# Mutating a nanobody against a putative translational inhibitor protein

Our target was a putative translational inhibitor protein from Alphaproteobacteria.

Target sequence: MTITKHNPDTMPDAGAMGYTQVTTTPPGEMIFLSGQVAWSRNGDPIPEALADQSAIAIGNVKKGLEAVGASAANITSMRIYVVGLTDDNAGQAYAPLPEFFGGQAPCVTMIGVSSLASPDLKIEIEVMAVK

Starting nanobody, numbered sequentially along the chain: QVQLVETGGGLVQPGGSLRLSCTASGFTSKAVITNWVRQAPGKGLEWLSGIFEVGGRTYYVDSVKGRFTISRDNAKNTLYLQMNSLQPDDTAVYFCARWTEDDDDPNTFYYYWGQGTQVTVSS

Structure prediction before any mutation:
Amino acid sequence: MTITKHNPDTMPDAGAMGYTQVTTTPPGEMIFLSGQVAWSRNGDPIPEALADQSAIAIGNVKKGLEAVGASAANITSMRIYVVGLTDDNAGQAYAPLPEFFGGQAPCVTMIGVSSLASPDLKIEIEVMAVK
Amino acid sequence: QVQLVETGGGLVQPGGSLRLSCTASGFTSKAVITNWVRQAPGKGLEWLSGIFEVGGRTYYVDSVKGRFTISRDNAKNTLYLQMNSLQPDDTAVYFCARWTEDDDDPNTFYYYWGQGTQVTVSS
């Protein structure tokens, strides 16, 4: 089973922007992750920096996928919610994520929000996947 | 064939300045984002600053904002990091990381990394 990624030349160039415009998949086991934030199982302090929080959140996404025998290659789409998203901080949110993708980015939506479930949290990452 | 080479590291006193360079060669595809990333002894990776190819937007983590300046010279395929007001906590190996499409596998992107350059801030 292989997720196919499409960047049609009739759409804006998502490859230049680091994501995929369209993903398609054959039928398979659908995987839905709760949104992941910069929390840890052992209650480590939440770091101040958005980029550090992004790295923790994507690490939690990785762990969730691994628990059901999946990996980043199984991700069809990703939504990224950033508290107070600006042109200045979008790169902080984005920069740690591609290391996780390992070569092919999913569909990505990044959205600014006013707050998340706790005032310390700056980013939440929601993933859908298939295997 | 593709390569990123960092230079400009060294030993500097607190309060001093260094300018790091990262020269790219062999790439045929443009970067999406090119970053400076550091790893202090015994620590994980810290993504400090980056510059997007499209639009030229930059980011900085708060700990270096105002002290470090990222820039590029596209004619030389070189990314720079001007580091001012250096402190002992800035001691680390500094890497250049480039997110770009693989020349041999269209629509596949990788981070390409240099081998790093050591910066030591010592009183």
């Amino acid at each position: 089973m292989t997720i196919t990624k499409h960047n049609p030349d009739t759409m804006p160039d998502a490859g230049a922007m680091g994501y995929t415009q369209v993903t398609t998949t054959p039928p398979g086991e659908m995987i839905f992750l709760s949104g992941q934030v910069a929390w840890s199982r052992n209650g480590d302090p939440i770091p101040e920096a958005l980029a550090d929080q992004s790295a923790i959140a994507i690490g939690n996404v990785k762990k969730g996928l691994e628990a059901v025998g999946a990996s980043a290659a199984n991700i069809t789409s990703m939504r990224i919610y950033v508290v107070g998203l600006t042109d200045d901080n979008a790169g902080q949110a984005y920069a740690p994520l591609p290391e996780f993708f390992g070569g092919q980015a999913p569909c990505v939506t990044m959205i600014g929000v006013s707050s998340l479930a706790s005032p310390d949290l700056k980013i939440e990452i929601e993933v859908m996947a298939v295997k | 064939q593709v390569q990123l080479v960092e230079t400009g590291g060294g030993l500097v006193q607190p309060g001093g300045s260094l300018r790091l360079s990262c020269t790219a060669s062999g790439f045929t595809s443009k970067a999406v984002i090119t970053n400076w990333v550091r790893q202090a002894p015994g620590k994980g990776l810290e993504w400090l600053s980056g510059i997007f190819e499209v639009g030229g937007r930059t980011y900085y983590v708060d700990s270096v904002k105002g002290r470090f300046t990222i820039s590029r010279d596209n004619a030389k395929n070189t990314l720079y990091l001007q580091m001012n007001s250096l402190q002992p906590d800035d001691t680390a190996v500094y890497f250049c990381a480039r997110w770009t499409e693989d020349d041999d596998d269209p629509n596949t992107f990788y981070y390409y990394w240099g081998q790093g350059t050591q910066v030591t801030v010592s009183s």

All structures and binding effects here were computed, and only experiments could confirm them.

## 1. F52N+V54I+Y59S+Y111K

The first candidate, F52N+V54I+Y59S+Y111K, was predicted to destabilize the complex severely. In the starting design, our initial parent, three aromatic rings lay along a helical stretch of the target: F52 against target G91 and Y94, Y59 against target G91, Q92 and A95, and Y111 against target P98 and E99. With all three replaced by polar side chains, the nanobody could not be placed reliably, plausibly because so much packing surface was gone.

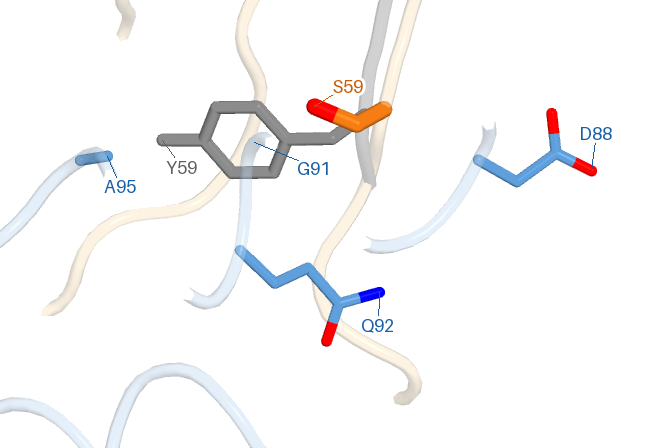
Y59S is overlaid on the parent's pose near target G91, Q92 and A95, with the old side chain gray, the new one orange and target residues blue. These views use one predicted model apiece and draw its polar contacts as dashes; a bond that most other predictions lack is treated as absent in the text.

## 2. V32W+Y59L+T108N+Y111K

Next came V32W+Y59L+T108N+Y111K, computed to be highly unfavorable. The parent's small V32, in CDR1, fitted against target A16, M17 and G18, where tryptophan may have been too bulky. But the binder also gave up Y59 and Y111 again, and no dependable binding geometry emerged to separate these explanations.

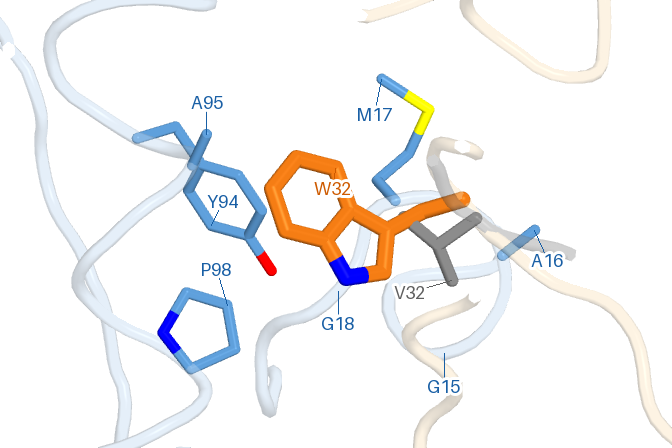
V32W is overlaid on the parent's pose beside target A16, M17 and G18.

## 3. I33F+V54A+W99F+F109Q

I33F+V54A+W99F+F109Q was expected to hurt binding. In the parent, W99 hydrogen-bonded to target Y94, V54 touched target M17, and F109 covered target G15. Phenylalanine lacks tryptophan's hydrogen-bond donor, and the alanine and glutamine offered less nonpolar surface. Any of these might have mattered, but the candidate's own contacts were uncertain.

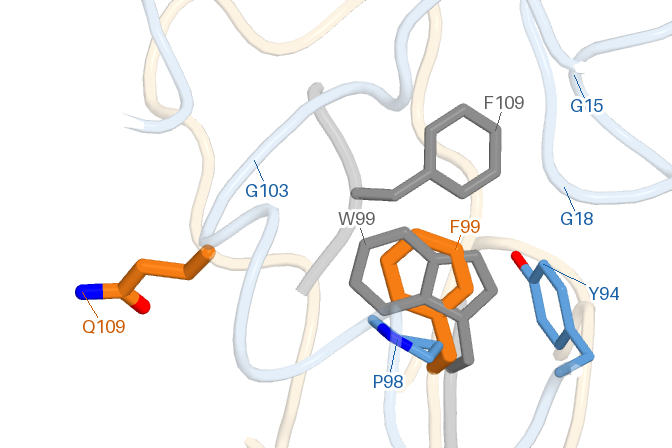
W99F and F109Q appear with target G15, Y94 and P98.

## 4. R57P+F109L+Y110F+Y111A

A large destabilization was predicted for R57P+F109L+Y110F+Y111A. Proline could not supply the salt bridge from binder R57 to target D87, and alanine removed the ring that had lain on target P98 and E99. Those seemed likelier causes than the two milder substitutions, though there was no trustworthy pose to check.

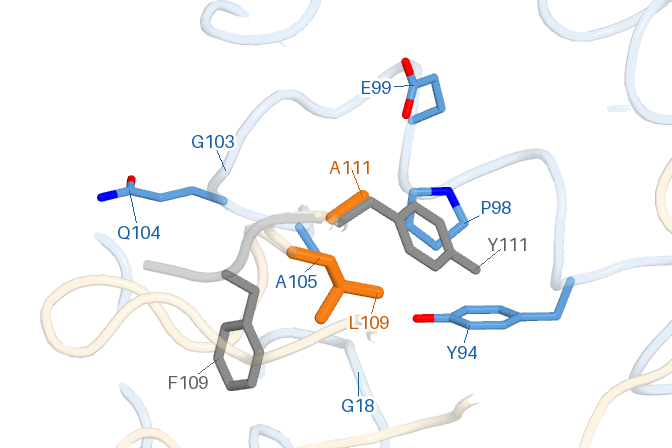
Y111A and F109L are overlaid on the parent's pose near target G18, P98 and E99.

## 5. I33F+E101R+N107D+T108Y

Then came I33F+E101R+N107D+T108Y, which was predicted to stabilize the complex and became the parent. Where binder I33 had touched only target Y94, the broader F33 also reached target G91 and A95, whose small size leaves room for a ring.

In CDR3, E101 had lacked a steady partner, while the oppositely charged R101 formed a salt bridge with target D13 and lay against target G15. Binder D107 turned a glancing contact with target N7 into a hydrogen bond, and Y108 extended threonine's contact with target G103 to its neighbor Q104. These gains apparently outweighed two lost hydrogen bonds, from binder W99 to target Y94 and from binder Y111 to the target's A95 backbone. No single mutation could be given the credit.

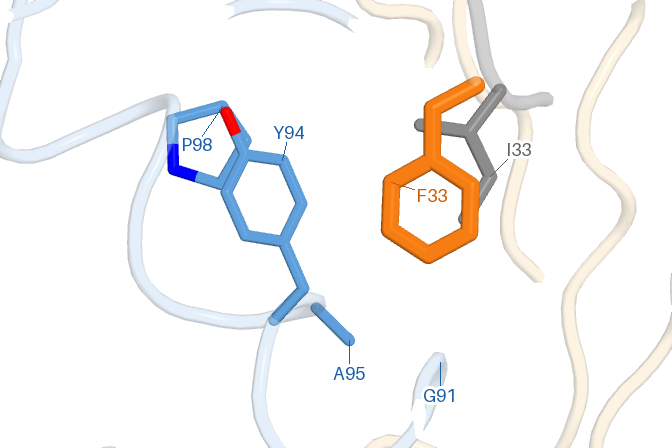
I33F appears with target G91, Y94, A95 and P98.

## 6. R101Y

On its own, R101Y was computed to be unfavorable. Tyrosine still touched target G15 and added target A16, but the salt bridge to target D13 disappeared. So did the hydrogen bonds from binder D107 and W113 to target N7 and E99, respectively. This suggested that charge pairing was worth more here than extra packing.

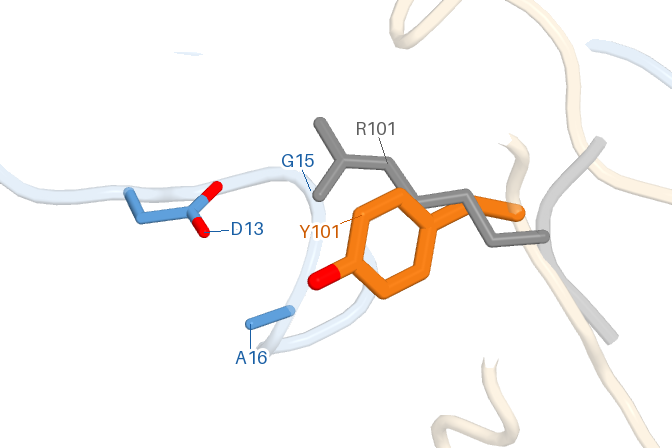
R101Y is shown beside target D13, G15 and A16.

## 7. R57K+Y108A

R57K+Y108A was expected to leave binding about the same, and the parent was kept. Lysine preserved the salt bridge to target D87, so either positive side chain seemed to serve. Alanine merely grazed target G103, giving up most of tyrosine's packing, while binder W99 gained contacts with target G18, Y94 and A105. The ring at binder position 108 looked dispensable in this combination.

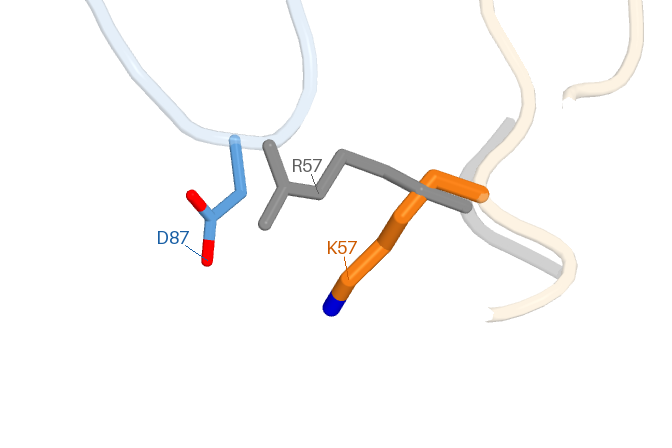
R57K is shown with target D87.

## 8. R57Y+T58R+W99I+Y108S

For R57Y+T58R+W99I+Y108S, the prediction was a much less stable complex. The binder's positive charge moved from position 57, which paired with target D87, to position 58, which had only brushed that loop. The candidate also lost the tryptophan resting on target P98 and G102. Its placement was unresolved, and either change could have contributed.

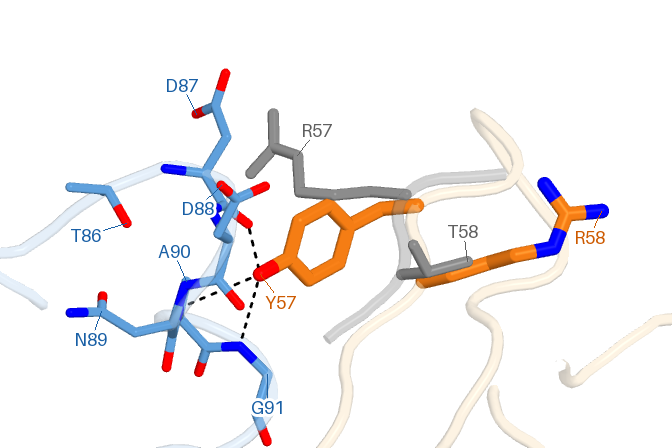
R57Y and T58R appear near target D87 and D88.

## 9. R101L+Y111R

The pair R101L+Y111R was expected to hurt badly. Leucine had no charge to offer target D13. You might imagine arginine at binder position 111 pairing with target E99, but no reliable structure supported that, and it probably made a poor substitute for a flat ring against target P98.

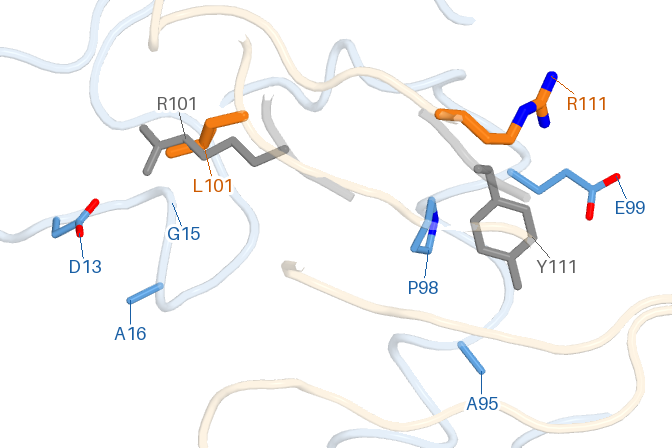
Y111R and R101L are shown with target D13, P98 and E99.

## 10. F33L+R57Q+D107A+Y111R

F33L+R57Q+D107A+Y111R was computed to be strongly unfavorable. It removed the binder's charged partner for target D87, its hydrogen-bond partner for target N7, and two rings facing the helical stretch. The losses may have added up, although the new contacts could not be established.

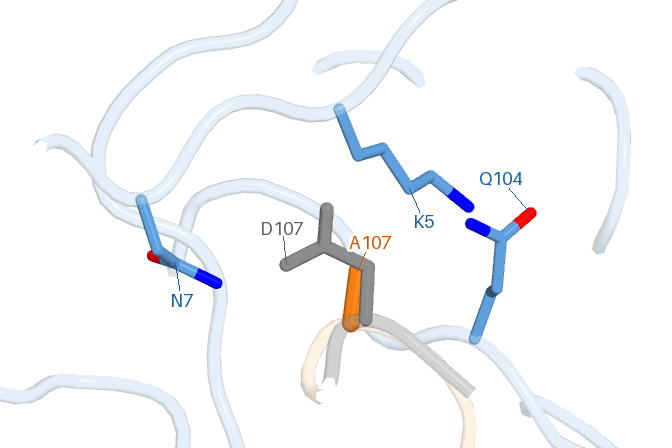
D107A appears with target K5, N7 and Q104.

## 11. K30R

With K30R, predicted stability was essentially unchanged, so the parent stayed. Neither lysine nor arginine at this CDR1 position made lasting contact with the target, and the swap conserved the charge.

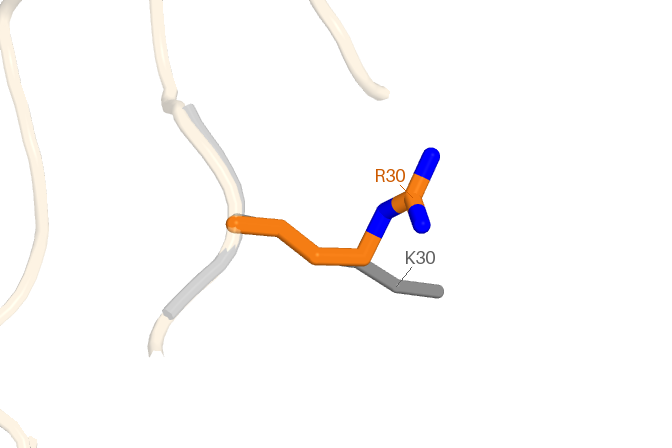
K30R is shown with no target residue close enough to draw.

## 12. F33Y+N35H+Y59F+Y108F

F33Y+N35H+Y59F+Y108F was predicted to destabilize the complex. With an added hydroxyl, binder residue 33 kept target Y94 but traded target G91 and A95 for P98. Without its hydroxyl, binder residue 59 left target Q92 and A95 and sat on A90 and G91. Binder H35 found no steady partner, and F108 packed as tyrosine had.

The framework contacts shifted too: binder D62 gained a hydrogen bond to target Q92, while W113 lost its bond to target E99. Together, these modest changes seemed to reseat the nanobody less well.

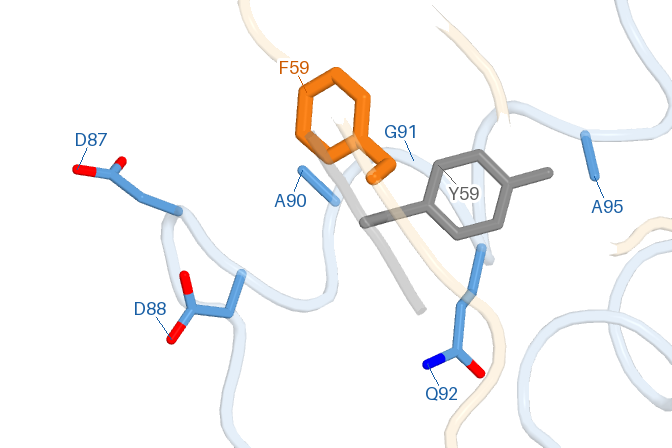
Y59F is shown near target A90, G91, Q92 and A95.

## 13. F33I+R57P+R101K+F109M

A heavy penalty was computed for F33I+R57P+R101K+F109M. In the parent, F109 lay against target G15 and G18 and shared a backbone hydrogen bond with target G103. Although lysine kept the charge at binder position 101, the candidate lost two rings and its partner for target D87, which may explain why it found no clear pose.

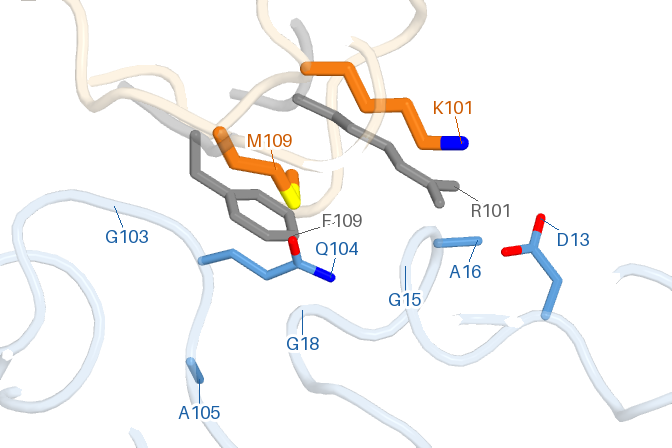
F109M and R101K appear with target D13, G15, G18 and G103.

## 14. W99I

The single mutation W99I was expected to hurt greatly. The parent's tryptophan had touched target P98 and G102, and with isoleucine the complex could not be modelled convincingly. Perhaps a side chain branching so near the backbone disturbed the base of CDR3. This mutation alone might have been enough to account for candidate 8.

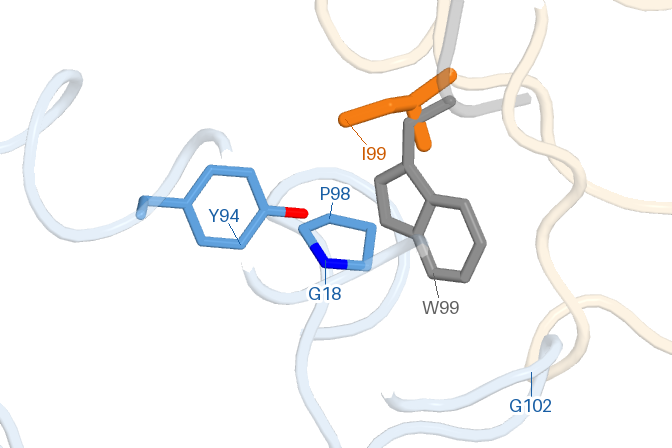
W99I is shown among target G18, Y94, P98 and G102.

## 15. A31S+T34S

A31S+T34S was computed to be favorable, and both serines were carried forward in a new parent. Neither CDR1 position held a steady contact with the target before or after, so the contacts did not explain the gain. An indirect effect on the binder's neighboring V32 and F33 was one possibility.

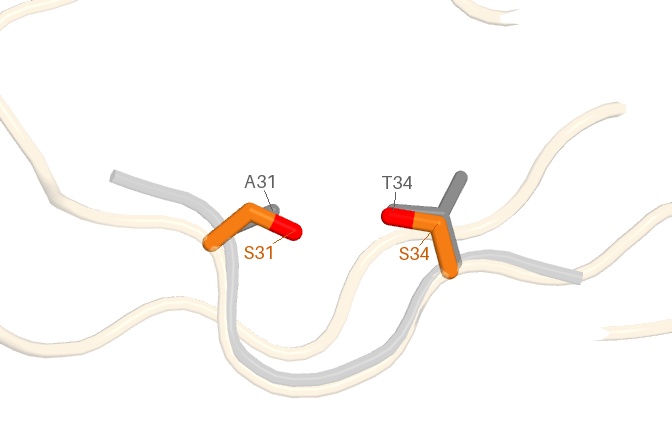
A31S and T34S are shown with no target residue close enough to draw.

## 16. F52H+Y59N

F52H+Y59N was predicted to destabilize the complex sharply. Both CDR2 rings had covered the target's helical surface around G91, and their more polar replacements left the binding mode unclear. Binder Y111 was intact this time, unlike in candidate 1, suggesting that at least one of these two rings mattered in its own right.

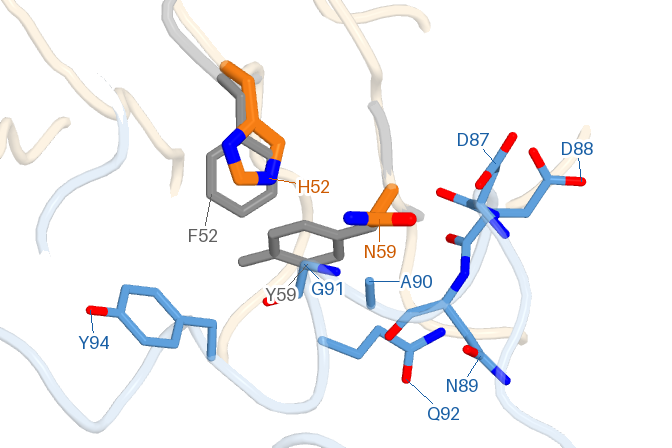
Y59N and F52H are overlaid on the parent's pose near target G91, Q92 and Y94.

## 17. F33M+R101P+F109Y+Y111R

The combination F33M+R101P+F109Y+Y111R was expected to hurt severely. Proline removed the charge facing target D13 and may have distorted CDR3. The binder also lost rings beside target Y94 and P98 and added a hydroxyl to the one beside target G15. Without a credible pose, these effects could not be untangled.

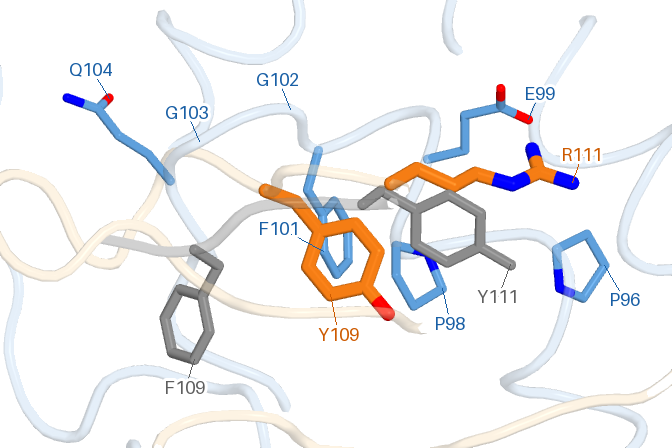
F109Y and Y111R are overlaid on the parent's pose near target P98, E99 and G103.

## 18. W99N

The single mutation W99N was expected to help, and it was kept. In this parent, tryptophan touched target P98, F101 and G102, whereas asparagine touched only P98, so added contact was not the explanation. Asparagine is polar and, unlike isoleucine, does not branch at its first side-chain carbon. Shape or polarity may therefore have mattered more than bulk here.

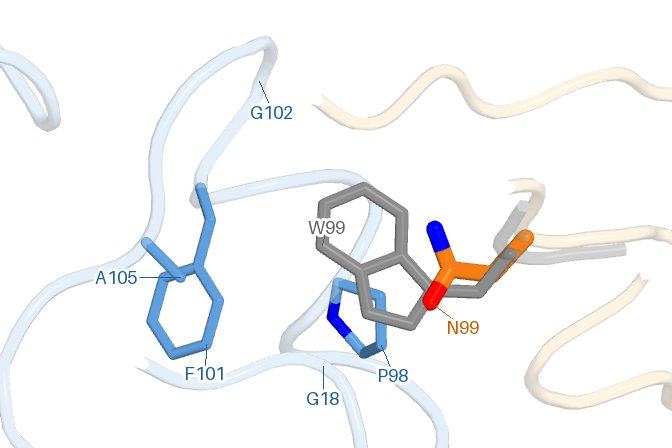
W99N is shown among target P98, F101 and G102.

## The resulting design

Candidate 18 was the best overall, carrying A31S+I33F+T34S+W99N+E101R+N107D+T108Y. It was computed to be far more favorable than the starting nanobody, with moderate confidence in its modelled interface.

Final sequence: QVQLVETGGGLVQPGGSLRLSCTASGFTSKSVFSNWVRQAPGKGLEWLSGIFEVGGRTYYVDSVKGRFTISRDNAKNTLYLQMNSLQPDDTAVYFCARNTRDDDDPDYFYYYWGQGTQVTVSS

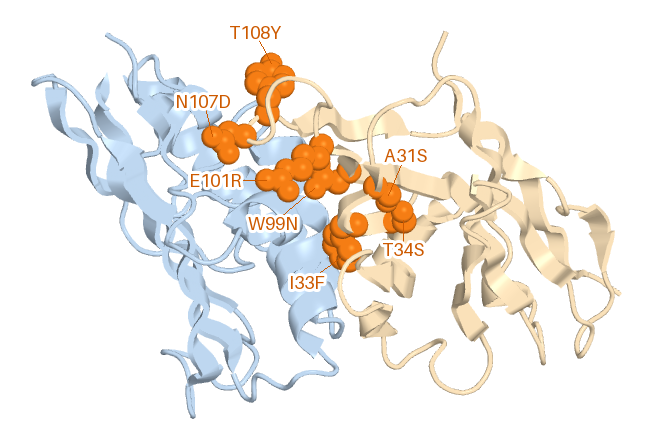
The whole final complex is shown with the target pale blue, the binder pale orange and side chains that differ from the start as orange spheres.

## What this target wanted from a binder

So what did the predictions favor? First, they favored aromatic rings at binder positions 33, 52, 59 and 111, along the target's helical surface from G91 to E99, supported by framework W47, with binder F109 against target G15 and G18. Second, they favored polar partners for the target's loops: arginine or lysine at 57 for target D87, arginine at 101 for target D13, and a hydrogen-bonding aspartate at 107 for target N7. Binder position 99 did best with asparagine, serines at 31 and 34 helped as a pair, and positions 30 and 108 appeared tolerant.

The clearest things to avoid, each tested alone, were isoleucine at binder position 99 and tyrosine in place of R101. Every candidate that replaced binder F52, Y59, F109 or Y111, or removed the charge at 57, was also predicted to bind less well. Those mutations always came with others, so their individual costs remained unknown, but the predictions favored keeping the rings and both salt bridges.